Designing a minibinder against an N-acetyltransferase

Our target is an N-acetyltransferase, or possibly one domain of it. Its site consists of strands and adjoining loops, offering backbone for hydrogen bonding and nonpolar side chains for packing.

Target sequence: MNRGARSSSAAVNYKAEFRQALVRRGATIGANATIVCGTTIGQYAFIGAGAVVTRDVPAHALMVGAPAHRTGWMSRAGEKLGLDLVCPRTGERYREAAPGQLVLADMQR

Our 92-residue starting binder: MYVIKLRDKKTGQEAVILMGGDSESHRKKAERVAEALKAFLESEGIPVDAEVYKAPYDTEFEVRYPADGKKSALERKLESEDFVEIVREALR

This is the structural model for those sequences.
């Protein structure tokens, strides 16, 4: 007996559980985008048309390409952020709390 | 969206792939991806059943994983660069 004989790997080595490619609030999946279930698509992320996603996507990320790479950030209003990280529609300011992690900053008066 | 559900014939472990779009053209693309993946996985020693169907974006899927919570051999292949290339080729 070695390394998961057929009977042990077929019956005993799994369990069922609910899964989705967890598409969080406000995320957009473009036409022909491909997502492997078990990854998390963070809130307000935008998966560009034709992108192939095989890993978790940060909240607010704009993802393009195959394999998908982040090329920008999206506001929660659905607008692409410029380098100033300010939503052009709402004025909401964002900051990168850690590399690859965008969060809403406190509004400055 | 279209769904490709794969089931490893040896282990019963499963994976699900979501593809955006809701037209017949998108369905045909999902079918091409499923066929290419089936051939690839069989060549890698993971014979699978593959099913393609349309589902709402908010569908939850019951998916069989290894009991220890680790990624299955099937799931590991879907994270590979080979998977990305297969999808790119099928969608040309």
């Amino acid at each position: 007996m070695n390394r998961g004989a057929r009977s042990s790997s077929a019956a005993v080595n799994y369990k069922a559980e609910f899964r989705q490619a967890l598409v969080r609030r406000g995320a957009t999946i473009g036409a022909n985008a491909t997502i492997v279930c078990g990854t998390t698509i963070g809130q307000y992320a935008f998966i560009g048309a034709g992108a192939v996603v095989t890993r978790d996507v940060p909240a607010h990320a704009l993802m393009v390409g195959a394999p998908a790479h982040r090329t920008g950030w999206m506001s929660r209003a659905g607008e692409k952020l410029g380098l100033d990280l300010v939503c052009p529609r709402t004025g909401e300011r964002y900051r990168e709390a850690a590399p690859g992690q965008l969060v809403l900053a406190d509004m400055q008066r | 969206m279209y769904v490709i559900k794969l089931r490893d014939k040896k282990t019963g472990q499963e994976a699900v792939i979501l593809m955006g779009g809701d037209s017949e053209s998108h369905r045909k693309k999902a079918e091409r991806v499923a066929e290419a993946l089936k051939a690839f996985l069989e060549s890698e020693g993971i014979p699978v059943d593959a099913e393609v169907y349309k589902a709402p974006y908010d569908t939850e899927f019951e998916v069989r994983y290894p009991a220890d919570g680790k990624k299955s051999a099937l799931e590991r292949k879907l994270e590979s660069e080979d998977f990305v290339e297969i999808v790119r080729e099928a969608l040309r």

All the structures and binding effects here are computed, not measured.

At the start, binder strand 2 pairs with the target between Asn32 and Cys37, while strand 4 and the following loop pair between Asn13 and Arg19. Helix 3 covers a patch around target Val52 and Ala66. Each variant edits the best binder so far, the incumbent, and its edits carry forward only if it takes over.

1. We begin with E79D and V87L. Binder Glu79 grazes target Thr54, and Val87, in helix 3, rests on target Thr34 and Val52. The predicted consequence is weakened binding. No reliable pose emerges; leucine may be too bulky here, but we cannot separate the edits.

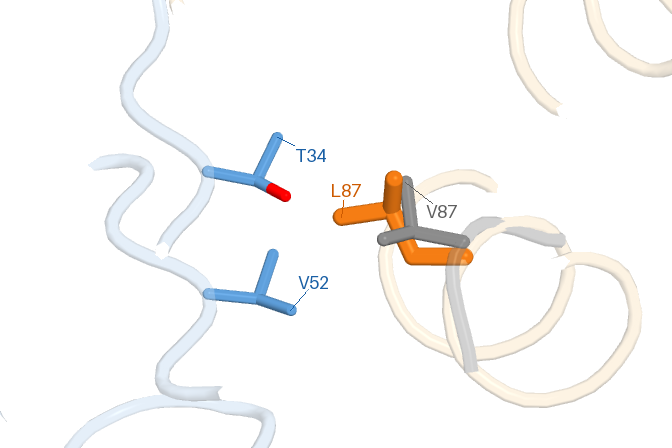
V87L overlaid on the earlier pose near target Thr34 and Val52, with the old side chain gray, the new orange and target residues blue. In every panel, a dashed line is a polar contact in that particular model; a bond that most other predictions lack is treated as absent in the text.

2. Next come K10R, K29Y and R64L. Binder Lys10 has no lasting partner, Lys29 touches target Asn32, and Arg64 lies against target Tyr14 and hydrogen-bonds to it. What they produce in the model is weaker binding. The pose is uncertain, though leucine's inability to make arginine's side-chain hydrogen bonds could contribute.

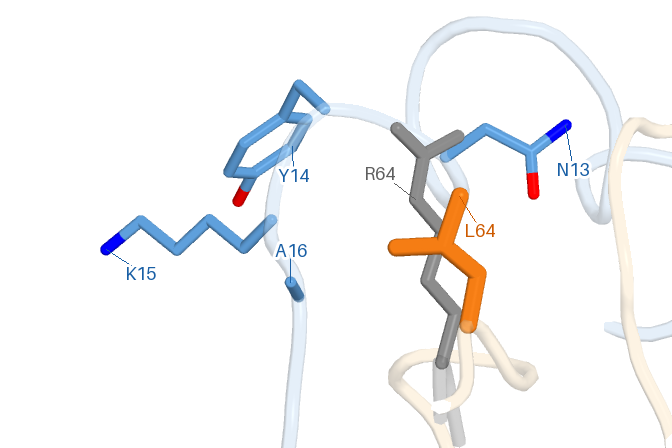
R64L beside target Asn13 through Ala16.

3. Now take V16A, G20K and Y65F. Binder Val16 makes backbone hydrogen bonds with target Cys37, Gly20 with target Asn32 and Ala33, and Tyr65 with target Lys15. Introducing these edits lowers predicted affinity. The binder cannot be placed confidently; perhaps a side chain at position 20 crowds the strand pairing.

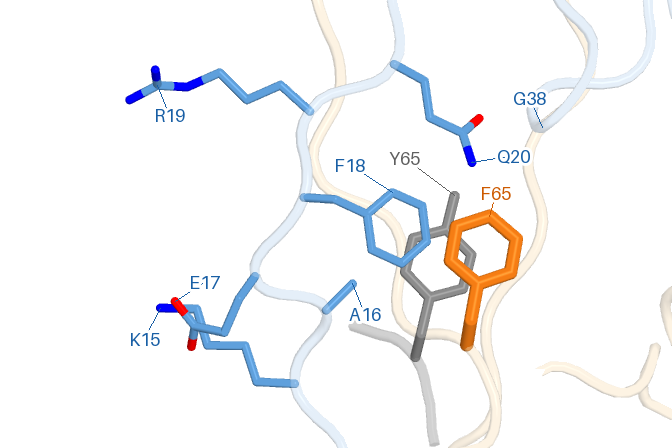
Y65F with target Lys15 through Gln20 and Gly38.

4. F83V shrinks a helix 3 residue that covers target Val36, Val52 and Thr54. This variant is the stronger predicted binder and becomes the incumbent. Val83 only brushes target Val36, but binder Ala15, Leu18 and Met19 gain packing with target Cys37, Ile35 and Thr34, while some other contacts go. Removing the ring may let strand 2 settle better.

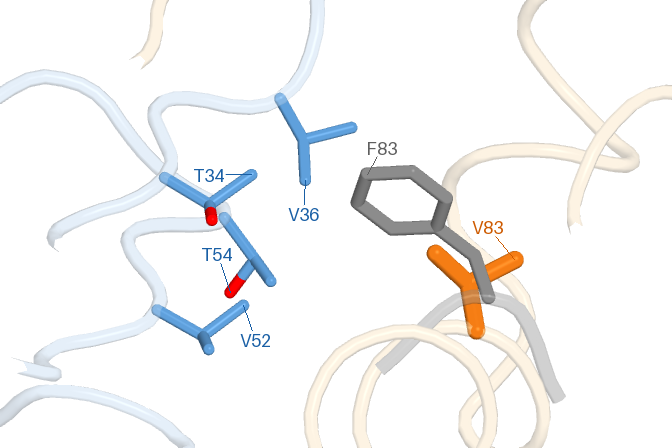
F83V with target Thr34, Val36, Val52 and Thr54.

5. Here we examine I17Y, E75V and R88M. Binder Ile17 skims target Thr34 through Cys37, Glu75 meets target Cys37, and Arg88 target Ala66. Predicted binding is greatly diminished. Without a dependable pose, we can only suspect that tyrosine crowds the paired strands.

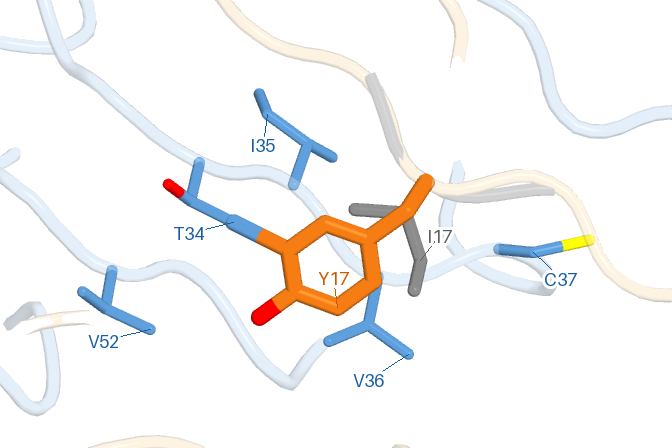
I17Y with target Thr34 through Cys37 and Val52.

6. Y57F and T59D alter the loop before strand 4. Binder Tyr57 touches target Ile29 and hydrogen-bonds to its backbone; Thr59 grazes target Ala21. The pair makes computed binding stronger, giving a new incumbent. The pose shifts: Phe57 meets target Val23, and Asp59 target Arg25. Binder Phe61, originally paired with target Arg19, now bonds to the backbone of target Val23. Losing the hydroxyl may free the loop for a better strand alignment, though either edit could be responsible.

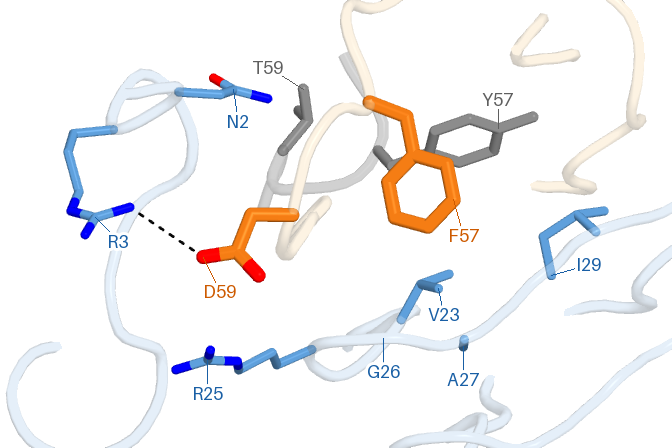
Y57F and T59D near target Val23, Arg25 and Ile29, with the old binder overlaid on the new pose.

7. L91E changes a helix 3 leucine in light contact with target Asn32 and Thr34. The consequence is greatly weakened predicted binding. Glu91 finds no steady partner. So small a contact loss hardly explains the result; a charge may disrupt nonpolar packing within the binder.

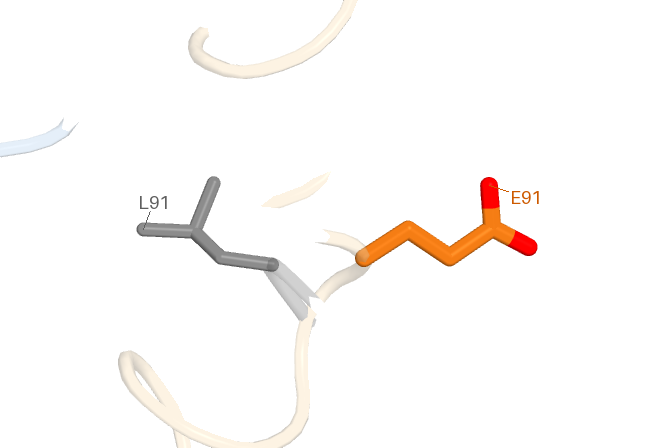
L91E, with the old binder overlaid on the new pose and no target residue near enough to draw.

8. F57K and F61L replace two rings resting on target Val23. What they produce is far weaker modelled binding. Lys57 loses that contact, and Leu61 keeps only the backbone bond. Stripping both nonpolar contacts from this valine is a plausible cause.

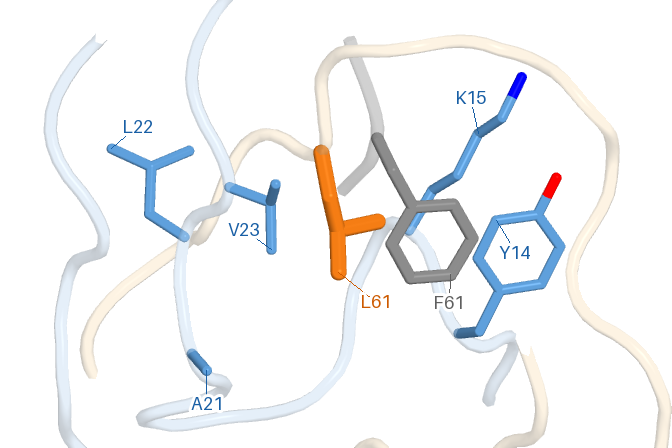
F61L near target Ala21 through Val23, with the old binder overlaid on the new pose.

9. Consider V16I, E62K and S72T. Binder Val16 pairs with target Cys37, Glu62 lies against target Gln20 and Leu22, and Ser72 has no steady contact. Introducing them sharply lowers predicted affinity. Ile16 keeps its bond and Lys62 touches target Phe18 and Gln20, but strand 4 loses backbone bonds to target Ala21 and Val23. That unzipping probably matters, whichever edit causes it.

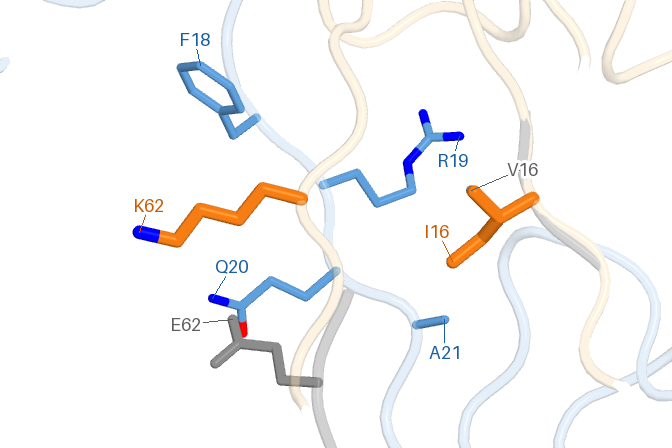
E62K and V16I near target Phe18 through Ala21, with the old binder overlaid on the new pose.

10. D58N neutralizes a loop residue with no steady target contact. This variant is predicted to be about as strong as the incumbent, which stays. Asn58 is equally unengaged, suggesting that this charge matters little.

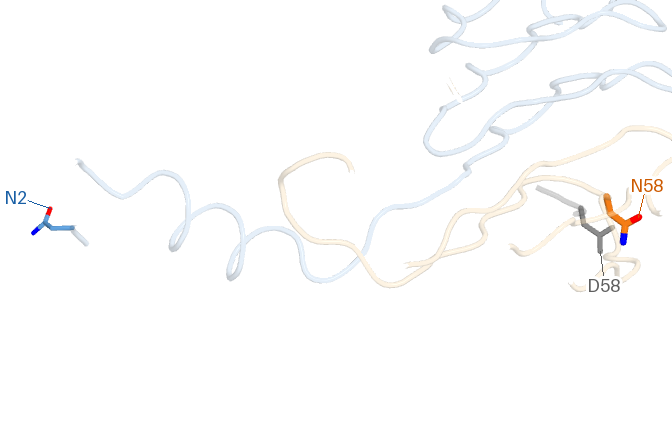
D58N with target Asn2.

11. Here we examine E62N and K70E. Binder Glu62 contacts target Gln20 and Leu22, while Lys70 has a backbone hydrogen bond with target Arg19. Computed binding is greatly diminished. Asn62 only skims the surface, Glu70 disengages, and binder Phe57 leaves target Val23. The pair seems to loosen both ends of strand 4.

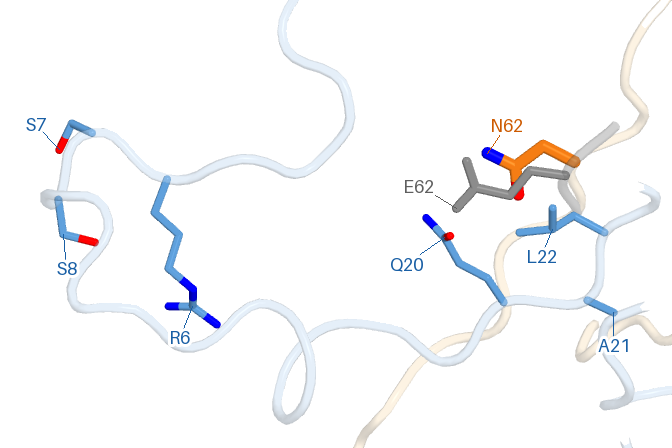
E62N with target Gln20, Ala21 and Leu22.

12. Next are E62W, D68S and K71R. Binder Glu62 sits on target Gln20 and Leu22; Asp68 and Lys71 brush target Arg19. The edits make predicted binding little different, so the incumbent stays. Trp62 contacts target Gly4 and Leu22. Ser68 gains a backbone hydrogen bond with target Arg19, but Arg71 puts positive charge near that same arginine, so gains and costs may cancel.

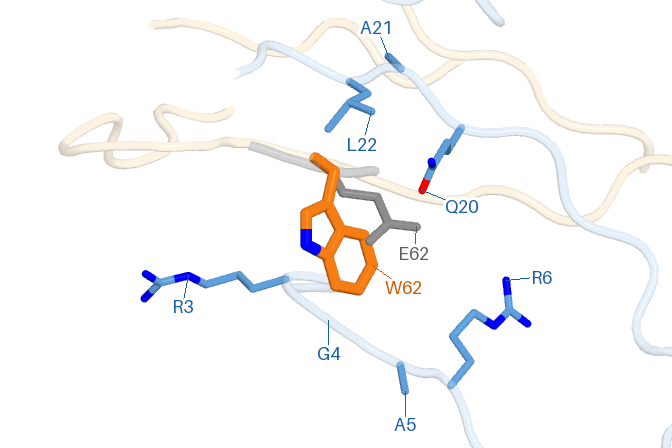
E62W with target Gly4, Gln20 and Leu22.

13. Now try A15G, V16W and F61V. Binder Ala15 touches target Cys37, Val16 pairs with it, and Phe61 both covers and pairs with target Val23. The predicted consequence is much weaker binding. Both backbone bonds survive and Trp16 reaches target Glu17 and Gln20, but positions 15 and 61 lose their packing. Flexible glycine beside bulky tryptophan may unsettle strand 2.

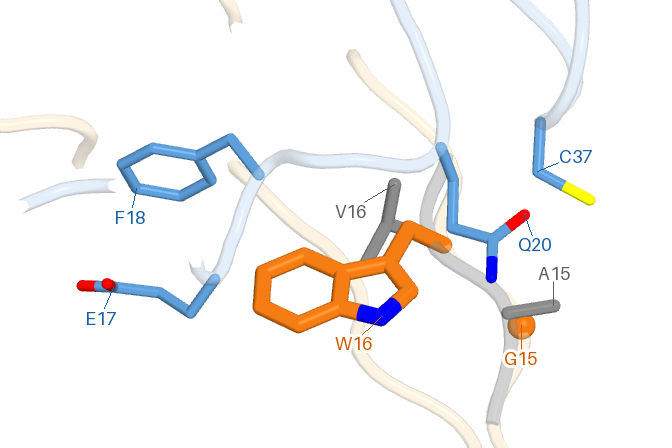
V16W and A15G near target Glu17, Gln20 and Cys37, with the old binder overlaid on the new pose.

14. We turn to G20L, F57L and R64Q. Binder Gly20 pairs with target Ala33, Phe57 touches target Val23, and Arg64 target Ala11 and Phe18. What these produce is far weaker computed binding. No trustworthy pose remains. As in variant 3, replacing the glycine is a suspect, but is not tested alone.

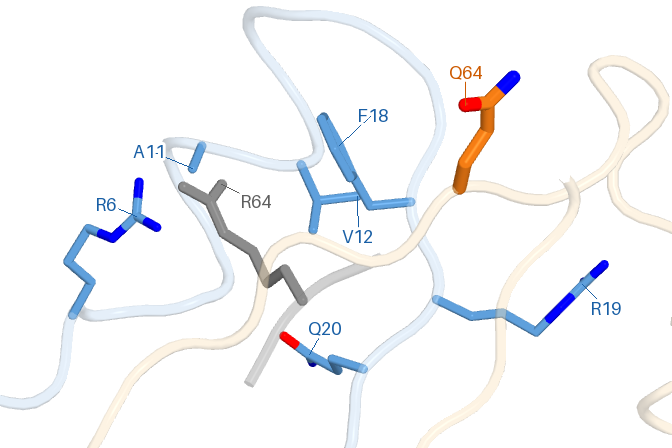
R64Q overlaid on the earlier pose near target Ala11 and Phe18.

15. Take D59N, F61L and A67S. Binder Asp59 touches target Arg25, Phe61 engages target Val23, and Ala67 contacts target Glu17 through Arg19. Introducing them raises predicted affinity, and this becomes the incumbent. Asn59 adds hydrogen bonds to the backbone of target Gly26, Leu61 keeps its backbone bond, and Ser67 preserves alanine's contacts. Asparagine's amide can donate a hydrogen bond where aspartate cannot, which may help. Unlike in variant 8, leucine is tolerated, perhaps because binder Phe57 remains.

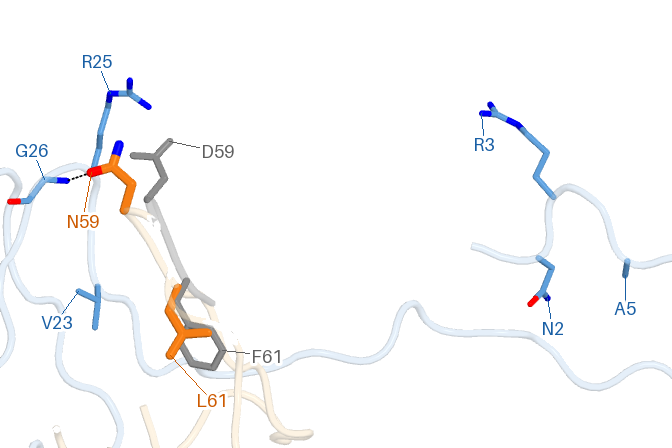
D59N and F61L with target Val23, Arg25 and Gly26.

16. Now consider E62R, P66S and D68G. Binder Glu62 rests on target Gln20 and Leu22, Pro66 grazes target Glu17 and Phe18, and Asp68 has no steady partner. This variant is the stronger predicted binder and takes over. Arg62 keeps the packing and hydrogen-bonds to target Gln20, Ser66 meets target Phe18, and Gly68 pairs with target Glu17. Binder Asn59 trades its bonds to target Gly26 for a backbone bond to target Arg25. Arginine's reach and a freer backbone may both contribute.

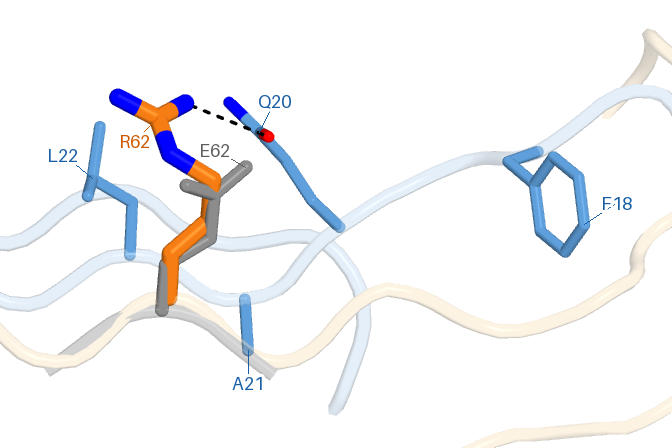
E62R with target Phe18, Gln20, Ala21 and Leu22.

Variant 16 is the best overall, with a confidently modelled interface and far better predicted binding than the start. It carries Y57F, T59N, F61L, E62R, P66S, A67S, D68G and F83V.

Final sequence: MYVIKLRDKKTGQEAVILMGGDSESHRKKAERVAEALKAFLESEGIPVDAEVYKAPFDNELRVRYSSGGKKSALERKLESEDVVEIVREALR

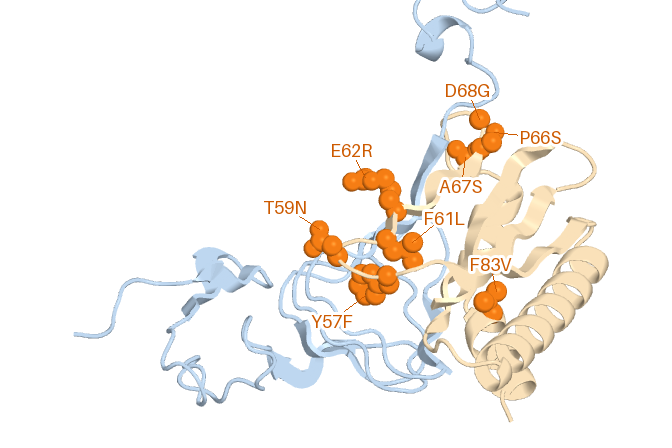
The final complex, with the target pale blue, the binder pale orange and side chains that differ from the start as orange spheres.

So what does this target want? The predictions favor two paired binder strands: positions 16, 18 and 20 against target Cys37, Ile35 and Ala33, and positions 61, 63 and 65 against target Val23, Ala21 and Arg19. On helix 3, binder Val84 and Val87 cover the patch around target Val52, and valine beats phenylalanine at 83, the only gain traced to a single edit.

From the combined edits, the predictions favor phenylalanine at binder position 57 against target Val23, a small polar residue at 59, a long side chain at 62 that can hydrogen-bond to target Gln20, and small residues at 66 through 68. They argue against glutamate at 91 and, less certainly, against replacing binder Gly20, enlarging the strand 2 residues at 16 and 17, or leaving target Val23 uncovered.